Scientist: The target is a 2Fe-2S ferredoxin from Pseudomonadota: MAPSYDFHIFICQNQRDESHPLGCCLSKGSDKLLDYMKTRVKELGIKNIRINKSGCLDQCKKGPALVIYPEGIWYSPQSVEDIEEIIQSHLLKRKPIEHLFIN

The starting nanobody, numbered sequentially along its chain, is: EVQLVESGGGLVQPGGSLRLSCAASGFPIIRNVMAWFRQAPGKEREFVAESLSPSYLNYGASVVGRFTMSRDDSKNTVYLQMNSLRAEDTAVYYCAARSFSTRGRDYRYWGQGTLVTVSS

The predicted pose of the binder on its target:
Amino acid sequence: MAPSYDFHIFICQNQRDESHPLGCCLSKGSDKLLDYMKTRVKELGIKNIRINKSGCLDQCKKGPALVIYPEGIWYSPQSVEDIEEIIQSHLLKRKPIEHLFIN
Amino acid sequence: EVQLVESGGGLVQPGGSLRLSCAASGFPIIRNVMAWFRQAPGKEREFVAESLSPSYLNYGASVVGRFTMSRDDSKNTVYLQMNSLRAEDTAVYYCAARSFSTRGRDYRYWGQGTLVTVSS
Repeated sequence: MAPSYDFHIFICQNQRDESHPLGCCLSKGSDKLLDYMKTRVKELGIKNIRINKSGCLDQCKKGPALVIYPEGIWYSPQSVEDIEEIIQSHLLKRKPIEHLFIN
Repeated sequence: EVQLVESGGGLVQPGGSLRLSCAASGFPIIRNVMAWFRQAPGKEREFVAESLSPSYLNYGASVVGRFTMSRDDSKNTVYLQMNSLRAEDTAVYYCAARSFSTRGRDYRYWGQGTLVTVSS
């Protein structure tokens, strides 16, 4: 029987040359955001979620990019506080955080 | 009822150390930003330190390297270890809390404060 997860989360870890005009999610700090999110979900005891690294999600100029399924909602968290808000609202209360949406 | 109760203030000589405690009740600190502020007579309240989580802390420029904030989530308590104290550290120190949905340093909950006096 396959694992059952309430949420699948993908965080872009795409890496490009620092001089690339579009930048990359990794140079914009997505690795620090991923580490924070993994640590916090464990500290809060959140189960039944899957946090995944991903390559390019085609949102690098708007990045860091993060998407949550099944809703298919895209975020551009800029700080660990943004990640925490996503955790406590979207993951714990099932209320997406509109002010963090890409676009 | 939310309560924050500071303790550990007192008189200390320059170069000395003190450890402040803040016991929280009515909410779990693990889900909130906890902070220390201070206010010297005649001055505006000054940010000292904040803890977003056990592993994520920020410090005010005037105290970085001298003060260390920590927390014990199982005891619902935060601490401020103050080393290398100076006369300008004399103030009433306040414990504060905010949710993550509140941005900046707009803290909703405050303790009554504990007086720290640095004097020879």

All structures and binding effects here are computed predictions, not measurements.

Is Arg31Gln, in the binder's CDR1, harmful or helpful?

Colleague: Neither, by prediction, so the starting design remains the parent, the best so far. Arg31 makes a backbone hydrogen bond with target Gln88, while glutamine only grazes that residue, apparently at little cost.

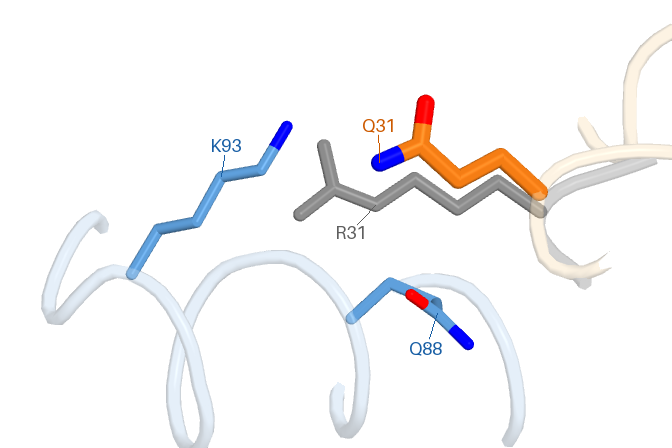
Arg31Gln near target Gln88 and Lys93, with the old binder overlaid on the new pose, the old side chain gray, the new one orange and target residues blue. Dashes in these pictures mark polar contacts in a single prediction; some don't hold up in repeat predictions, and the text doesn't count them.

Scientist: Gain, loss or no change from Ser53Ala and Tyr56Asn in CDR2, with Ser101Gly in CDR3?

Colleague: A predicted loss, so the parent stays. Ser53 rests against target Arg40, Tyr56 covers target Tyr36 and Val80, and Ser101 skims target Glu85. The candidate has no reliable pose. Losing the aromatic ring may matter, but the three effects cannot be separated.

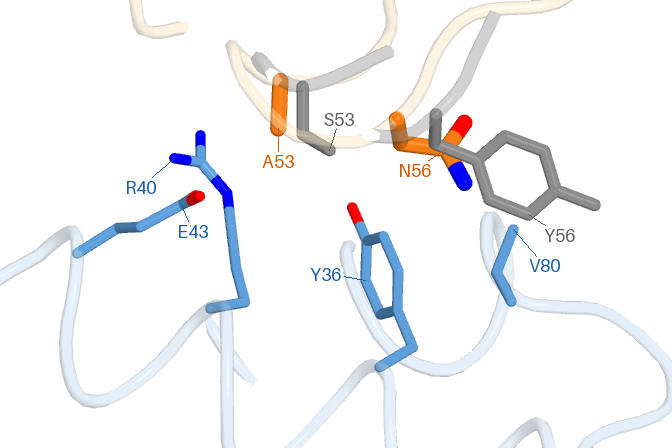
Ser53Ala and Tyr56Asn with target Tyr36, Arg40, Glu43 and Val80.

Scientist: Would Pro54Gln, in CDR2, be preferred over the parent?

Colleague: Yes, it is predicted to bind better and becomes the parent. Glutamine keeps proline's packing against target Glu43 and adds a backbone hydrogen bond with it. Removing proline's ring frees a backbone NH and loosens the loop, either of which could allow that bond.

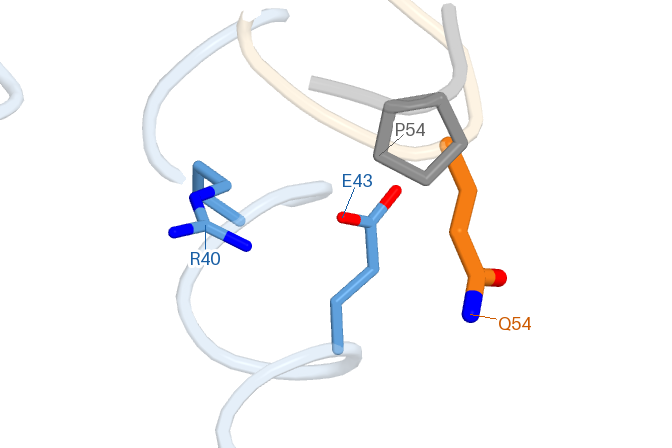
Pro54Gln with target Arg40 and Glu43.

Scientist: Does a candidate with Arg31Lys, Ser53Pro and, in CDR3, Arg103Lys outperform the parent?

Colleague: No, its computed binding is far worse, and it is dropped. The parent's Arg31 bonds with target Gln88, Ser53 meets Arg40, and Arg103 forms salt bridges with Asp82 and Glu85. No dependable pose emerges. Proline might distort CDR2, though it is not tested alone.

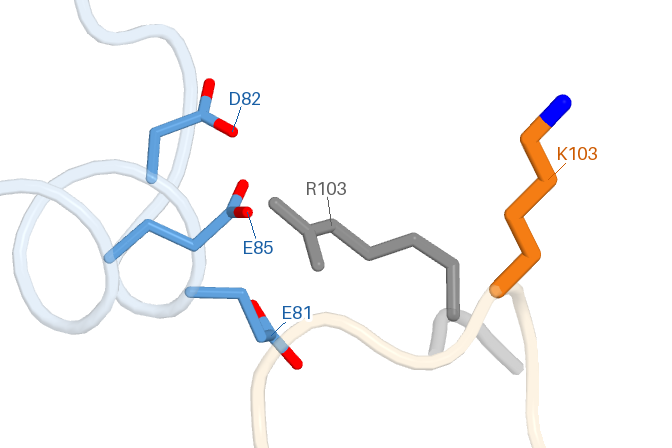
Arg103Lys, overlaid on the parent's pose, with target Glu81, Asp82 and Glu85.

Scientist: Does Ile30Asn, in CDR1, weaken binding?

Colleague: Yes, predicted binding is weaker, so Ile30 stays. It lies against target Leu44 and makes a backbone hydrogen bond with target Arg40. The candidate's placement is uncertain, but a polar amide is probably a poor partner for leucine.

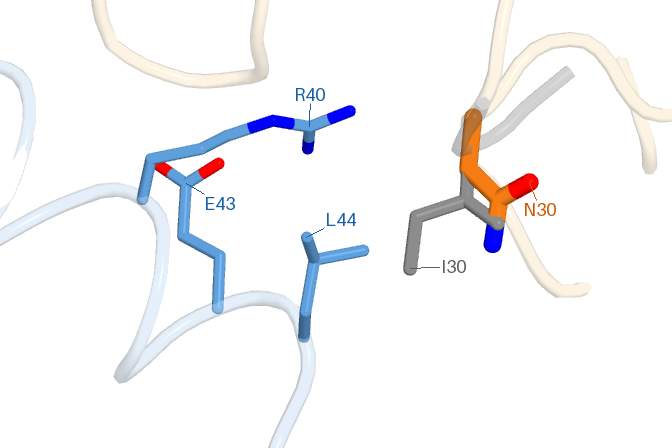
Ile30Asn with target Arg40, Glu43 and Leu44.

Scientist: Is Phe100His, in CDR3, harmful or helpful?

Colleague: Neither, as modelled, and Phe100 stays. Both rings sit against target Glu84, so histidine seems an adequate substitute. Binder Ser101 also settles against target Glu85, without evident benefit.

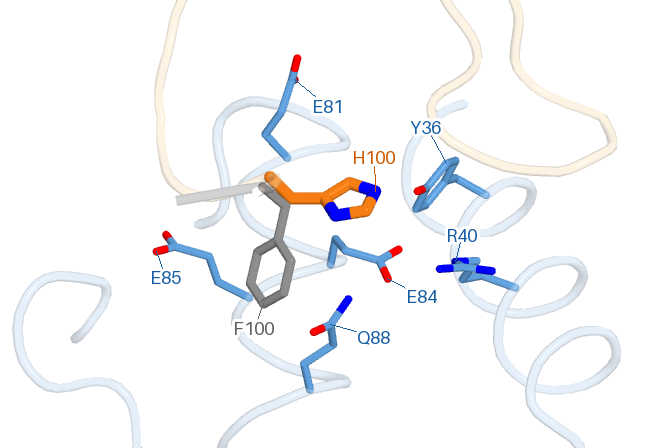
Phe100His with target residues including Glu81, Glu84 and Glu85.

Scientist: Gain, loss or no change from Leu52Met in CDR2?

Colleague: A computed loss, so leucine stays. Leu52 contacts target Glu81. Methionine reaches target Val80 too, but binder Arg103 loses its packing against Glu81. Touching more residues need not mean fitting better.

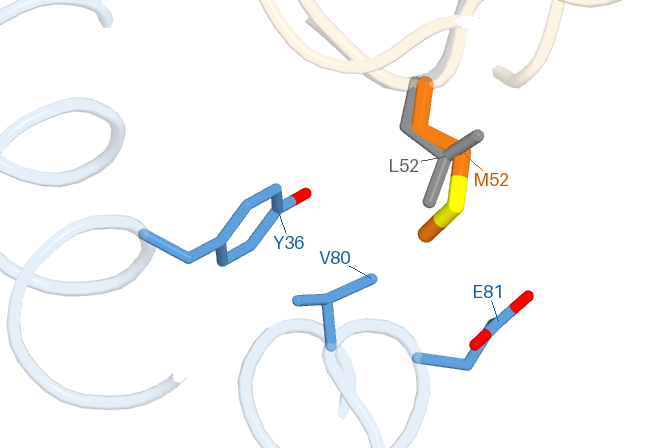
Leu52Met with target Tyr36, Val80 and Glu81.

Scientist: Would Leu52Ile be preferred over the parent?

Colleague: No, the parent is expected to bind better. Isoleucine also touches target Val80 and Glu81, and binder Ser53 gains target Tyr36. However, binder Arg31 loses its hydrogen bond, Arg103 loses its packing, and binder Glu50 approaches the like-charged Glu81. Branching nearer the backbone may shift how the binder sits.

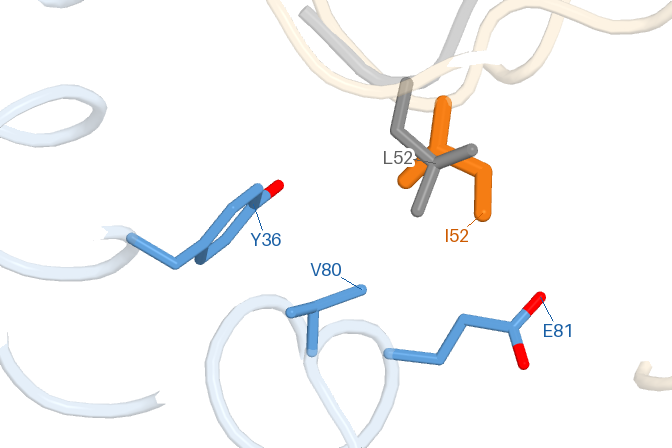
Leu52Ile with target Tyr36, Val80 and Glu81.

Scientist: Is it fair to say Leu52Thr outperforms the parent?

Colleague: No, it falls far behind in the prediction. Leucine's packing against target Glu81 gives way to an uncertain pose. Threonine is shorter, polar and branched like isoleucine, so it may fill the space poorly.

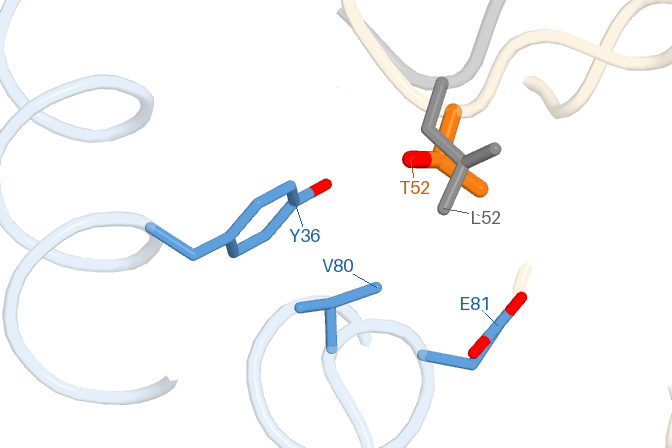
Leu52Thr with target Tyr36, Val80 and Glu81.

Scientist: Does Arg31Tyr make this a weaker binder?

Colleague: No, a stronger one by prediction, and it becomes the parent. Tyrosine retains the packing and backbone hydrogen bond with target Gln88 and adds target Leu44. Its ring plausibly suits that nonpolar side chain better than charged arginine does.

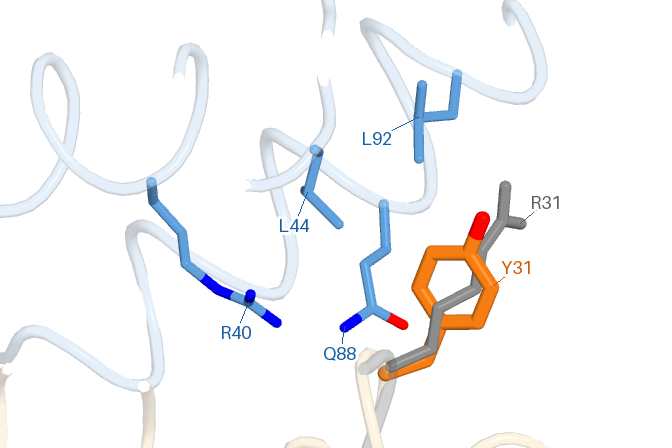
Arg31Tyr with target Arg40, Leu44, Gln88 and Leu92.

Scientist: Is Arg103Lys alone harmful or helpful?

Colleague: Neither, the prediction suggests, so the parent stands. Arginine leans on target Glu81 and pairs with Asp82 and Glu85, whereas lysine holds no lasting contact. Those salt bridges may contribute little, perhaps because water competes for the charges.

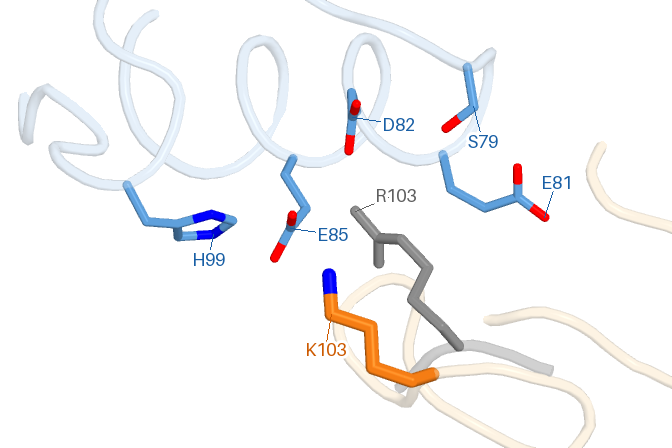
Arg103Lys with target residues including Glu81, Asp82 and Glu85.

Scientist: Gain, loss or no change from Tyr56Asp with the CDR3 edits Arg98Tyr and Arg103His?

Colleague: A large predicted loss, and none is kept. The edits remove the ring against target Tyr36 and Val80, Arg98's salt bridge with target Glu81, and Arg103's bridges. No convincing pose remains. A more negative binder probably suits this acidic surface badly, but no single edit can be blamed.

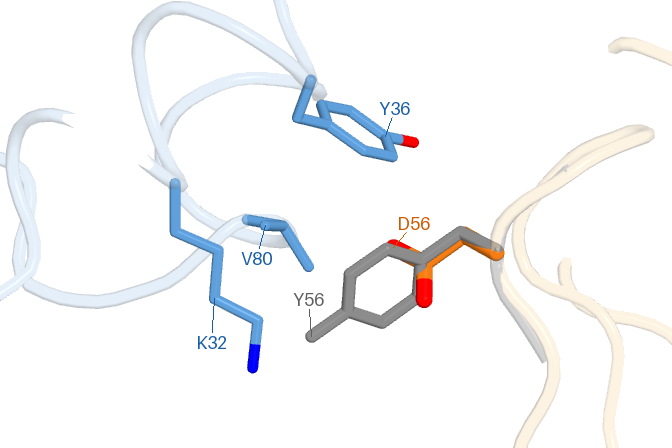
Tyr56Asp, overlaid on the parent's pose, with target Lys32, Tyr36 and Val80.

Scientist: Would Leu52Gly be preferred over the parent?

Colleague: No, the parent's modelled binding is far better. Glycine has no side chain to set against target Glu81, and the candidate cannot be placed reliably. It may leave a gap and make CDR2 too flexible.

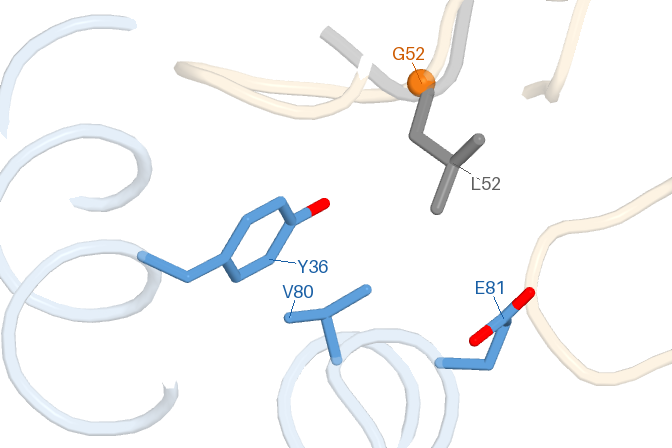
Leu52Gly, overlaid on the parent's pose, with target Tyr36, Val80 and Glu81.

Scientist: Does Ser53Arg outperform the parent?

Colleague: No, it is predicted to do far worse. The small serine fits against target Arg40, where another arginine could bring crowding and charge repulsion. With the new pose unresolved, that remains an inference.

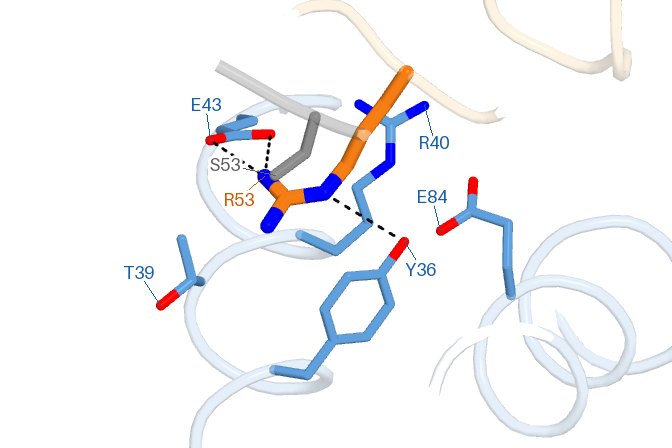
Ser53Arg with target residues including Tyr36, Arg40 and Glu43.

Scientist: Does Tyr31Met weaken binding?

Colleague: No, computed binding is about unchanged, and Tyr31 stays. Methionine keeps both interactions with target Gln88 while trading target Leu44 for Leu92. Either leucine seems a useful nonpolar partner.

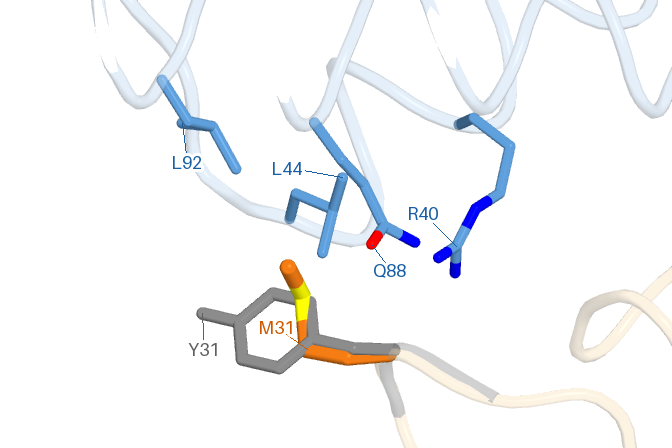
Tyr31Met with target Arg40, Leu44, Gln88 and Leu92.

Scientist: Is Tyr31Gln harmful or helpful?

Colleague: Very harmful, by prediction, so it is dropped. Glutamine only brushes target Arg40 and Gln88, losing the hydrogen bond and the Leu44 contact. It matches arginine in the starting design, but here there is presumably valuable nonpolar packing to lose.

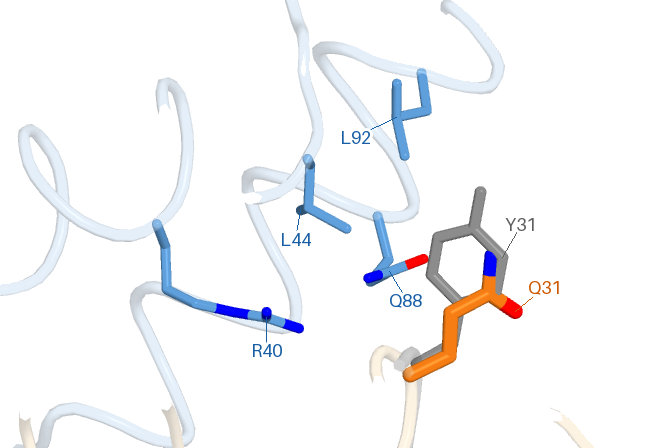
Tyr31Gln with target Arg40, Leu44, Gln88 and Leu92.

Scientist: Gain, loss or no change from Tyr56Lys?

Colleague: A large modelled loss, so Tyr56 stays. Its ring lies against target Tyr36 and Val80, and lysine yields no trustworthy pose. A flexible, charged chain probably cannot cover that patch as a flat ring does.

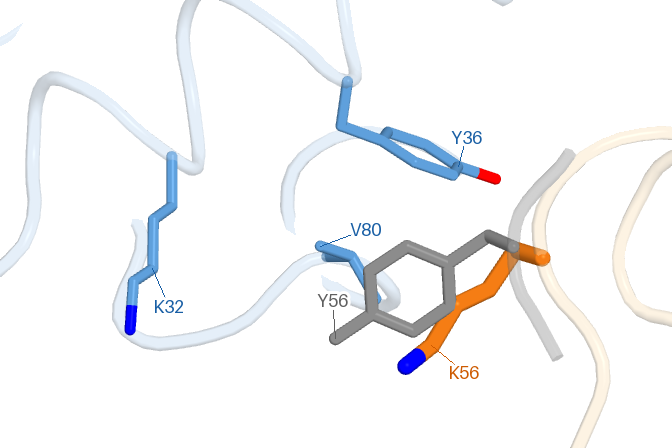
Tyr56Lys with target Lys32, Tyr36 and Val80.

Scientist: Would a candidate combining Ser55Thr in CDR2 with Ser101Phe and Arg103Lys be preferred?

Colleague: Yes, it is predicted to bind better, and all three edits enter the parent. Where Ser101 skims target Glu85, phenylalanine packs against Glu85, Gln88 and Ser89. Position 55 still only grazes target Thr39 and Glu43, and Lys103 gives up arginine's contacts. Binder Ser53 also leaves target Arg40, and binder Glu50 nears target Glu81. The new ring is a plausible source of the gain, but no candidate isolates it.

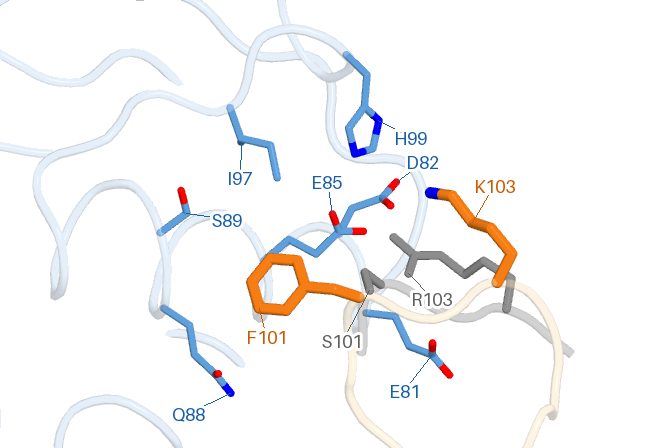
Ser101Phe and Arg103Lys with target residues including Glu81, Asp82, Glu85, Gln88 and Ser89.

Scientist: Is it fair to say Thr55Arg outperforms the parent?

Colleague: No, predicted binding is on par, so Thr55 stays. Arginine replaces threonine's glancing contacts with packing against target Thr39 and a salt bridge to target Asp35. Binder Tyr56 also hydrogen bonds with Asp35, and Ser53 regains Arg40. The contacts do not explain the lack of gain.

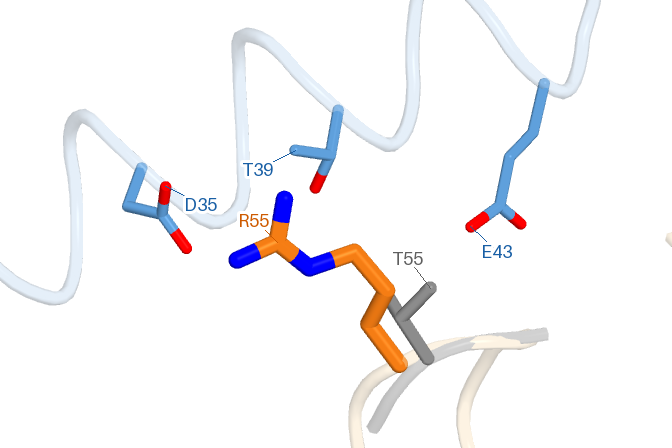
Thr55Arg with target Asp35, Thr39 and Glu43.

Scientist: Which design is best overall?

Colleague: The one carrying Arg31Tyr, Pro54Gln, Ser55Thr, Ser101Phe and Arg103Lys. It is predicted to bind far better than the start, with moderate confidence in its interface. Its sequence is: EVQLVESGGGLVQPGGSLRLSCAASGFPIIYNVMAWFRQAPGKEREFVAESLSQTYLNYGASVVGRFTMSRDDSKNTVYLQMNSLRAEDTAVYYCAARSFFTKGRDYRYWGQGTLVTVSS

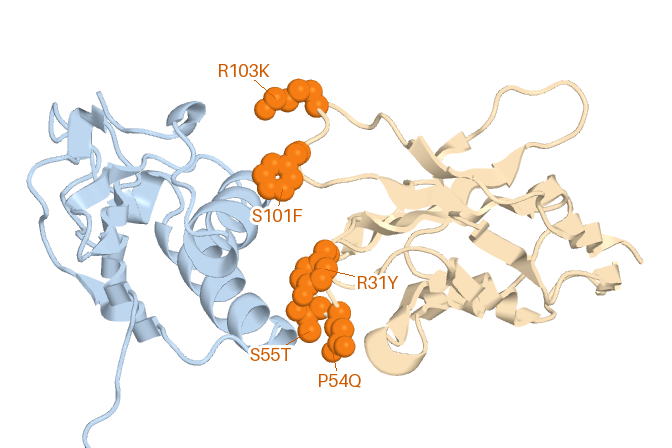
The final complex, with the target pale blue, the binder pale orange and side chains that differ from the start as orange spheres.

Scientist: What does this target want from a binder?

Colleague: The predictions favor well-fitted packing against its helices. In CDR1, that means nonpolar Ile30 against target Leu44, and tyrosine or methionine at 31, reaching target Gln88 and a nearby leucine. In CDR2, they favor leucine specifically at 52, a small residue like serine at 53, glutamine over proline at 54 beside target Glu43, and aromatic Tyr56 against target Tyr36 and Val80.

In CDR3, the favored design pairs Arg98 with target Glu81 and sets Phe101 against target Glu85, Gln88 and Ser89, though neither position is tested alone. Either phenylalanine or histidine serves at 100, against target Glu84.

Salt bridges from binder positions 55 and 103 bring no clear predicted advantage. The edits to avoid are polar amides at 30 or in place of Tyr31, reshaping or shrinking Leu52, arginine at 53, and exchanging the ring at 56 for a charged side chain.